Reading a polyketide cyclase minibinder one mutant at a time

The target is a polyketide cyclase from Actinomycetes.

Target sequence: MLQKNDVVRGKTFIRASANQVYDTVSDIRRIPEWSPECVRAEWVAADRFRGSNRRRLGRWSTEARIVTADPGRRFSFAVQMGGSDFTQWTYRMEPAAAGCLLIEEMRMCVDLPVLALLFERLALRVRDRRADLQGNIDQSLLRLRRIVESEHGGLLSGDPR

Starting binder sequence: LPDYTLMYEFYFFDFEDMDELQEEIEEYVQFLPIVERVVEKAVRTGDPDDIEEARQVLGMMAHFADQLAENAERLEREAQ

Here is the predicted structure of the unmutated complex.
């Protein structure tokens, strides 16, 4: 069972600059392009957005507040539940000679209560939440790599950085 | 205990057919013993935090039951 401050993390190497990766991950309206669950995301304020999500059995909405927006280095938001931070999602970009290491992590902001356990079992049909989160992060990172490399042709295609 | 009511009140089941609905009803019933334990704890302790947890768990289960019923009615209409 996930506890407060537990982290699930994944990483991928992208043949693009840290700024190009940041510009993609920080455009929350594009989240449906890489998220397995999100079908729409829209700003509702300068530092808050709402996501519409779907799994096999149903749909739900969440809101998130922006925690950090540091161009080319870090983009982070916290999903809200009951007016409080529930999970914090962070994208870190680490520049390298041939591209960028992108790290995506989720941190639990609270312990996972029985209520959340029942929700994940009945609404999401998830029995191993850590494994489900890891799979979703890994899939998102693979999609992000494809998207960014497709749009920018990869750094190795001839542009110096 | 944070108020998680908004977590489940904005979740809506959208089953494709009666087989999916039946599978979810079976899962719902399987988890009723956990719901019972949460309620029994609140009764036994009288602790405000335990009472709030029971209130929210019962609220979520009631919402899901309403969603199951609404989907059953929709699927029955679509079969006609």
């Amino acid at each position: 069972m996930l506890q407060k401050n537990d982290v699930v993390r994944g990483k991928t190497f992208i043949r693009a600059s840290a700024n190009q990766v940041y510009d993609t991950v920080s455009d929350i309206r594009r989240i449906p392009e890489w998220s397995p669950e999100c079908v729409r995301a829209e700003w509702v304020a300068a530092d808050r957005f709402r996501g519409s999500n779907r799994r096999r059995l149903g749909r739900w909405s969440t809101e998130a507040r922006i925690v950090t927006a540091d161009p080319g280095r870090r983009f982070s938001f916290a999903v809200q539940m009951g007016g409080s931070d529930f999970t914090q999602w962070t994208y870190r970009m680490e520049p390298a000679a041939a591209g960028c290491l992108l790290i995506e992590e989720m941190r639990m902001c609270v312990d996972l209560p029985v209520l959340a356990l029942l929700f994940e079992r009945l609404a999401l049909r998830v029995r191993d939440r850590r494994a489900d989160l890891q799979g979703n992060i890994d899939q998102s990172l693979l999609r992000l790599r494809r998207i960014v490399e497709s749009e920018h042709g990869g750094l190795l295609s001839g542009d110096p950085r | 205990l944070p108020d998680y009511t908004l977590m489940y009140e904005f979740y809506f089941f959208d089953f494709e057919d009666m087989d999916e609905l039946q599978e979810e009803i079976e899962e719902y019933v399987q988890f009723l013993p956990i719901v019972e334990r949460v309620v029994e704890k609140a009764v036994r302790t009288g602790d405000p935090d335990d009472i709030e947890e029971a209130r929210q768990v019962l609220g979520m289960m009631a919402h899901f039951a309403d969603q199951l019923a609404e989907n059953a009615e929709r699927l029955e209409r679509e079969a006609q």

Every effect described here comes from comparing predicted interfaces, so structures and outcomes alike are computed rather than measured.

The first mutant puts D14A and V57W into the template, meaning the best design so far, which for now is the starting binder. Binder D14 forms a salt bridge with target R54 and a backbone hydrogen bond with target L57, while binder V57 rests against target L115 and L118. The pair is predicted to worsen binding greatly, and the mutant cannot be placed reliably on the target. Lost charge pairing or crowding by tryptophan could be responsible.

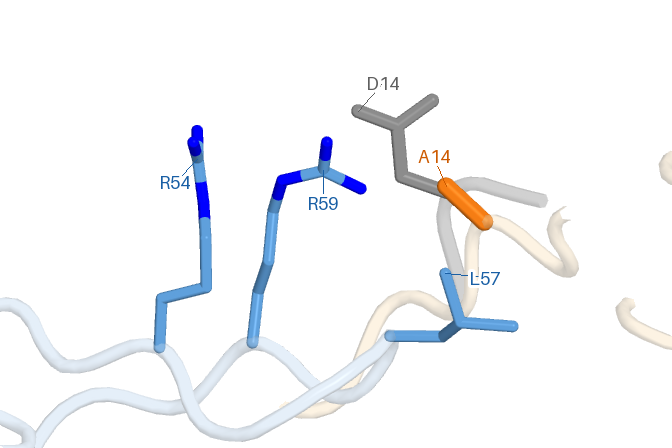
D14A beside target R54, L57 and R59, with the old side chain in gray, the new one in orange and target residues in blue. These views use one predicted model apiece and draw its polar contacts as dashes; only those that persist from model to model count as bonds in the text.

Next come M7I and M60E. Binder M7, in the N-terminal loop, and M60, in the second helix, both touch target L115 and F119, and M7 also reaches target M81. The predicted binding outlook is strongly negative. No dependable bound structure emerges, though pressing a charged glutamate against a greasy surface is a plausible cost.

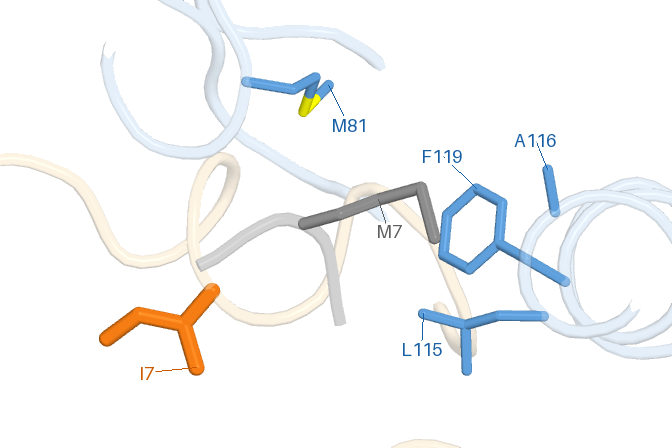
M7I, laid onto the template's pose, with target M81, L115, A116 and F119.

F31V shrinks a residue in the binder's first helix that leans on target L118 and R121. This mutant is expected to bind more avidly than the template, and replaces it. Valine keeps those neighbors and adds target L122, while binder E23 and E27 gain salt bridges to target R125 and R121, respectively. The smaller side chain may let the helix settle better, although binder F12 loses its backbone hydrogen bond to target R59.

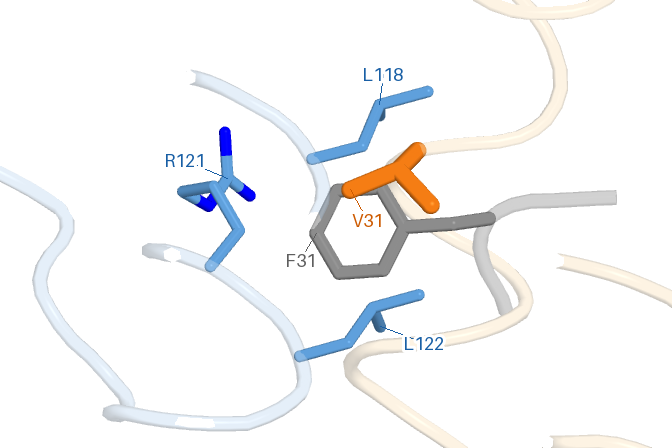
F31V with target L118, R121 and L122.

F12E changes that loop phenylalanine, which now only grazes target L57. Placed in the template, it is modelled as favorable to binding and is carried forward. Glutamate lies against target R59, restores the backbone hydrogen bond and adds a salt bridge. Pairing with the arginine probably helps hold the loop along the target's strand.

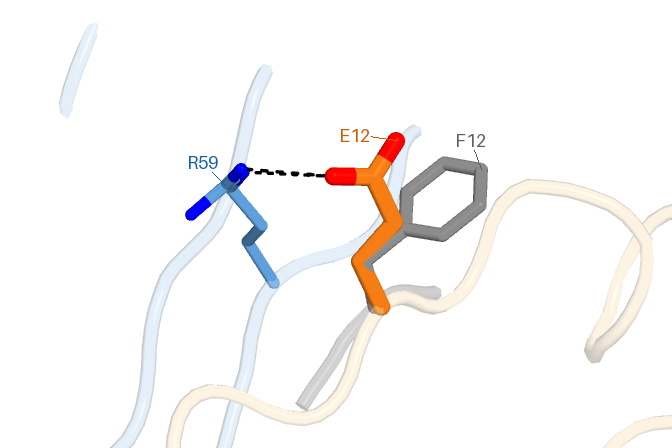
F12E with target R59, the old binder laid onto the new pose.

M7H replaces a methionine nestled among target M81, F86, A116 and F119. In its presence, predicted binding is greatly diminished. Histidine merely brushes target Q80 and G82, and binder D14 loses its bridge to target R54. A rigid, polar ring seems a poor substitute for a flexible hydrophobic chain here.

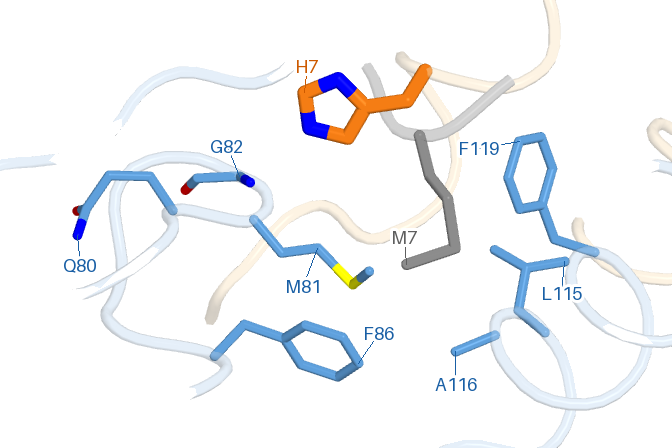
M7H with target Q80, M81, G82, F86, A116 and F119.

Consider F13N, at a loop position touching target L57 and L122. It is predicted to leave binding about the same, so the template stands. Asparagine retains only the L57 contact, while binder M7 trades some packing for a backbone hydrogen bond to target S61. The loop's gains and losses may cancel.

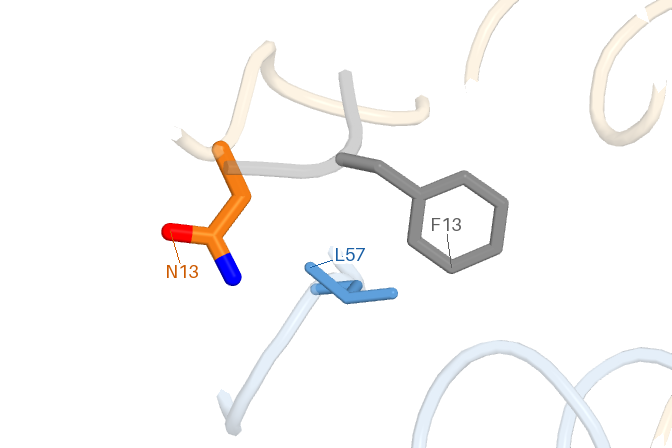
F13N with target L57, the old binder laid onto the new pose.

Y11F arrives with Q30S. Binder Y11 sits among target G58, R59, W60, F119 and A123, hydrogen bonding to the backbones of G58 and A123, and binder Q30 hydrogen bonds to target R127. The computed binding outlook is roughly neutral, and neither substitution is kept. Phenylalanine preserves the packing without the hydrogen bonds, and serine bonds to target R121 instead. This suggests that the ring matters more than its hydroxyl.

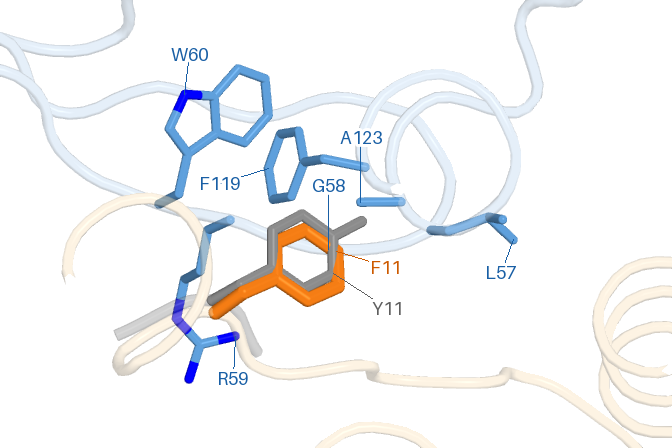
Y11F with target G58, R59, W60, F119 and A123.

M7L and E24D alter the methionine beside target M81, F86, A116 and F119, and a first-helix glutamate that touches target L122 and pairs with target R125. The mutant is predicted to bind less avidly than the template. Aspartate bridges to target R56 and R125, but leucine no longer reaches F86 or A116. Its branched shape may fit less well, though either substitution could contribute.

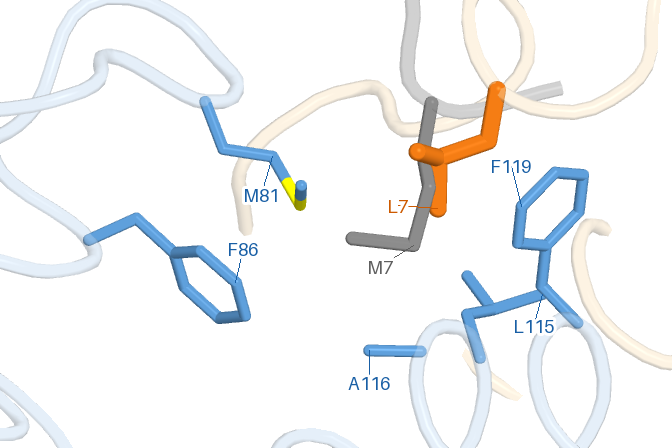
M7L with target M81, F86, A116 and F119.

Y11L and E23W replace the ring lodged between target W60 and A123 and an acid paired with target R125. Together they seem unfavorable to modelled binding. Leucine keeps much of the packing but loses A123 and the hydrogen bonds, while tryptophan rests on R125 without balancing its charge. A less filled site and a missing salt bridge are both plausible causes.

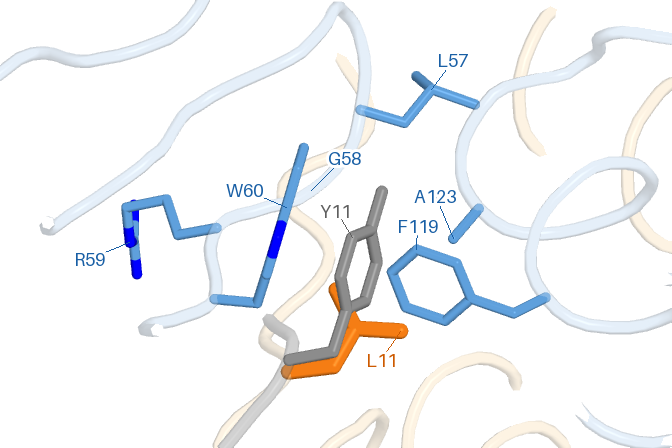
Y11L with target G58, R59, W60, F119 and A123.

F64Y adds a hydroxyl to a second-helix ring that contacts target F119 and L122. With it present, computed binding appears diminished. Tyrosine holds on to L122 alone, and binder E12 loses its salt bridge to target R59. The hydroxyl may be awkward to accommodate in this hydrophobic spot, disturbing the loop.

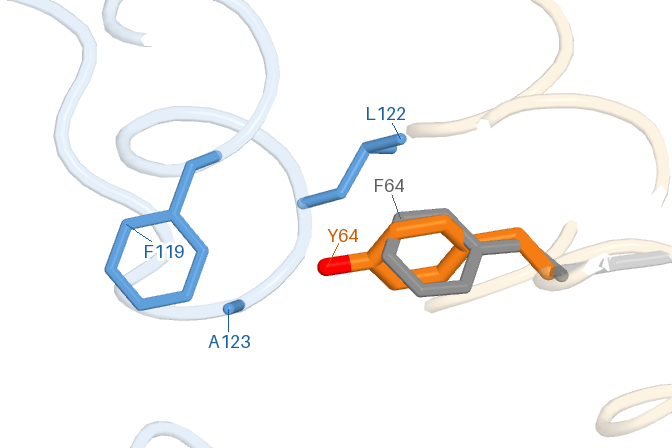
F64Y with target F119, L122 and A123, the old binder laid onto the new pose.

Consider D14W, which removes an aspartate that now bridges to target R54 and R59. It tends to worsen binding in the prediction. The backbone hydrogen bond to target L57 survives, but the salt bridges go, which points to the negative charge as the useful feature.

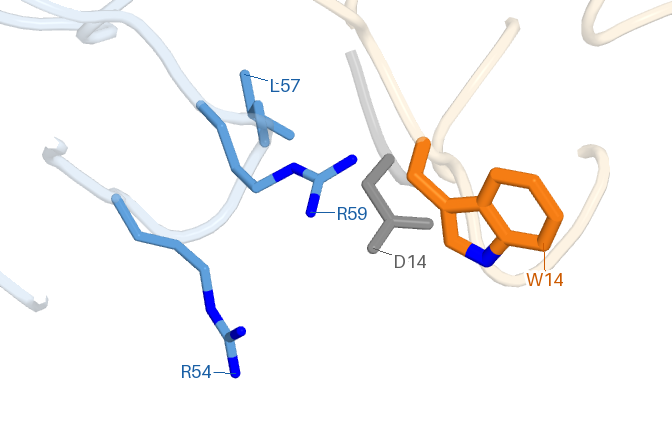
D14W with target R54, L57 and R59.

Y4M swaps out a loop tyrosine spread across target M81, F86, P113 and L115. The predicted binding outlook is negative. Methionine reaches only M81 and L115, so a broad ring probably covers this patch better than a narrow chain.

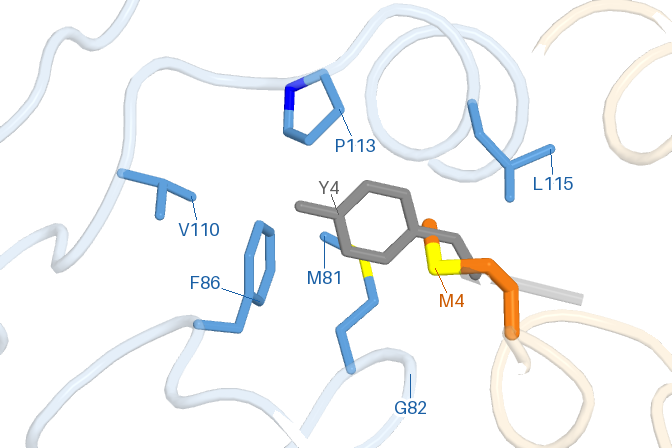
Y4M with target M81, F86, P113 and L115.

E12S and F13L change the glutamate paired with target R59 and its neighbor on target L57 and L122. This mutant is expected to bind less avidly than the template. Serine makes no lasting contact, leucine keeps only L57, and binder D14 lets go of target R54. Since position 13 tolerates asparagine, losing the glutamate is the likelier cause.

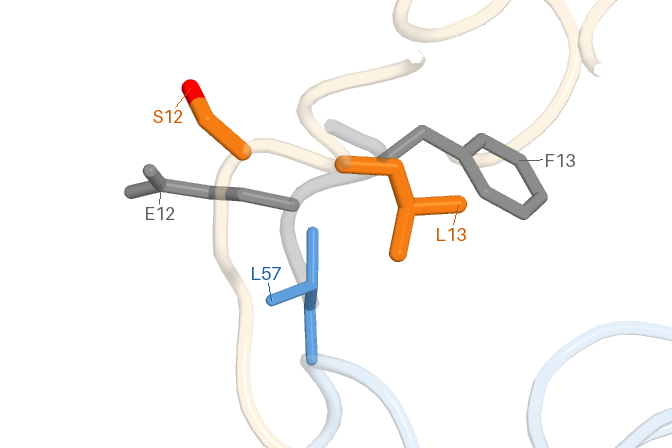
F13L and E12S with target L57, the old binder laid onto the new pose.

F10N replaces a loop phenylalanine that only skims target R59 and W60. In the template it is predicted to favor binding, and it is kept. Asparagine sits against target S61 and hydrogen bonds to both its backbone and its side chain. A small amide apparently suits this polar spot better than a loosely placed ring.

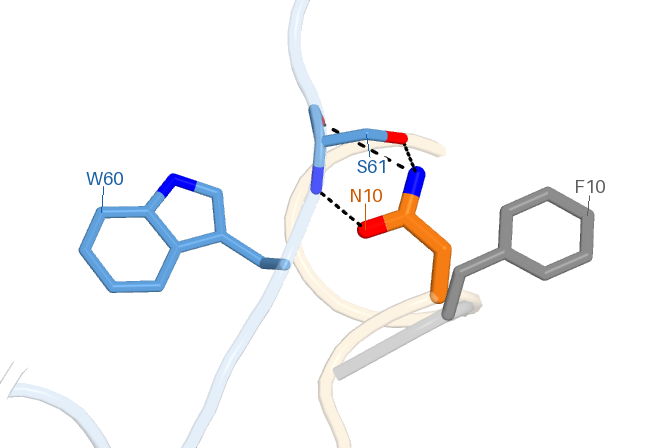
F10N with target W60 and S61.

Y11E and E12D put an acid in place of the ring beside target W60, F119 and A123, and shorten the acid paired with target R59. In their presence, modelled binding is diminished. Binder E11 touches only R59, D12 finds no stable partner, and N10 loses its bond to the backbone of target S61. Negative charge alone seems insufficient without the packing and reach of the earlier residues.

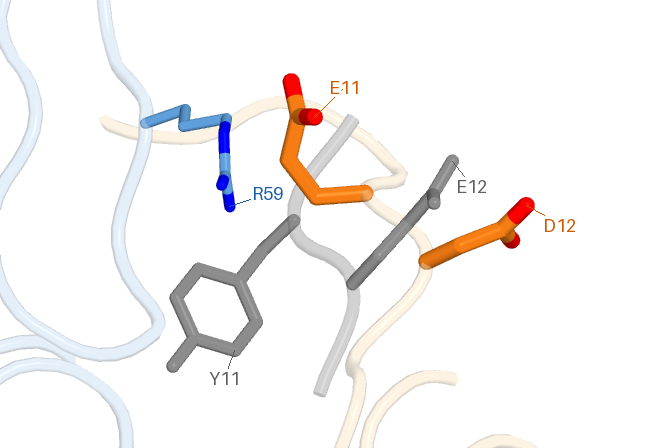
Y11E and E12D with target R59, the old binder laid onto the new pose.

Consider L6P with E24S. Binder L6 has no consistent target contact, while E24 meets target L122 and bridges to target R125. The pair is predicted to leave binding about level and is not adopted. Proline grazes target M81, and serine only brushes target L57 and R125. A new bridge from binder E23 to target R56 may offset the lost one.

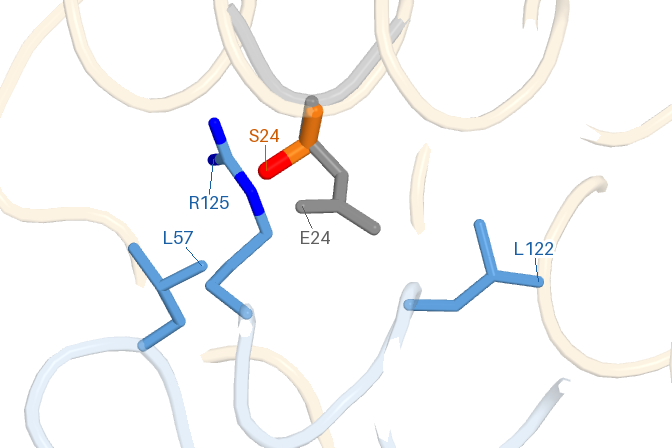
E24S with target L57, L122 and R125.

L6D and F15L change that same unengaged leucine and a loop phenylalanine resting on target L57. The computed binding outlook is positive, and both enter the template. Aspartate lies against target M81 and hydrogen bonds to the backbone of target G82, while binder L15 maintains the L57 contact. The new hydrogen bond is an appealing explanation, but neither substitution is tested alone.

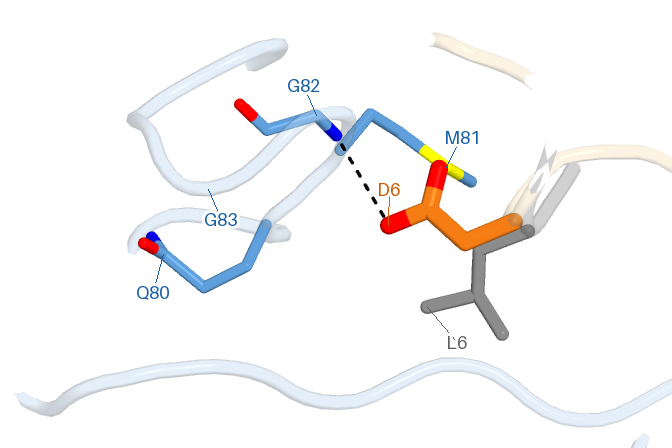
L6D with target Q80, M81, G82 and G83.

The best design overall carries L6D, F10N, F12E, F15L and F31V. Its interface is modelled with confidence, and it is predicted to bind far better than the start.

Final binder sequence: LPDYTDMYENYEFDLEDMDELQEEIEEYVQVLPIVERVVEKAVRTGDPDDIEEARQVLGMMAHFADQLAENAERLEREAQ

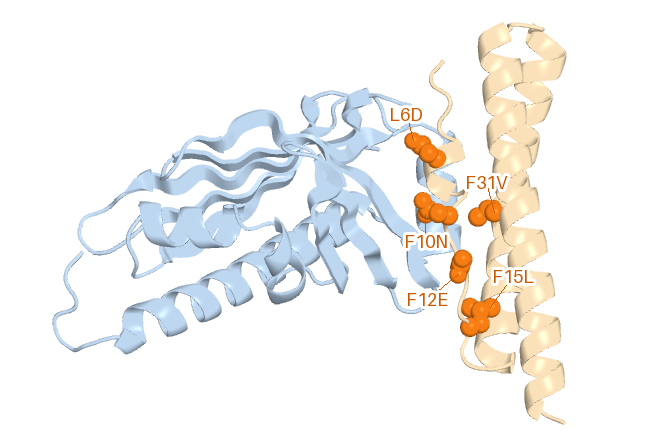
The final complex, with the target in pale blue, the binder in pale orange and side chains that differ from the start as orange spheres.

For this target, the predictions favor a binder loop that mixes hydrophobic anchors with well-placed polar groups. The anchors are a broad ring at position 4 and methionine at 7, both by target M81 and F86, and an aromatic ring at 11, by target W60 and F119. The polar partners are asparagine at 10 for target S61, glutamate at 12 for target R59, and aspartate at 14 for target R54 and R59. Aspartate at 6 and leucine at 15 are favored as a pair, and position 13 has some latitude.

On the binder's helices, the predictions favor valine over phenylalanine at 31, with nonpolar V57, M60 and F64 covering target L115, L118, F119 and L122. Acids around binder positions 23 and 27 complement the target's nearby arginines. The changes to avoid are those that put polar groups on the hydrophobic face, remove the rings at 4 and 11, or leave the arginines on the target's strands without their acidic partners.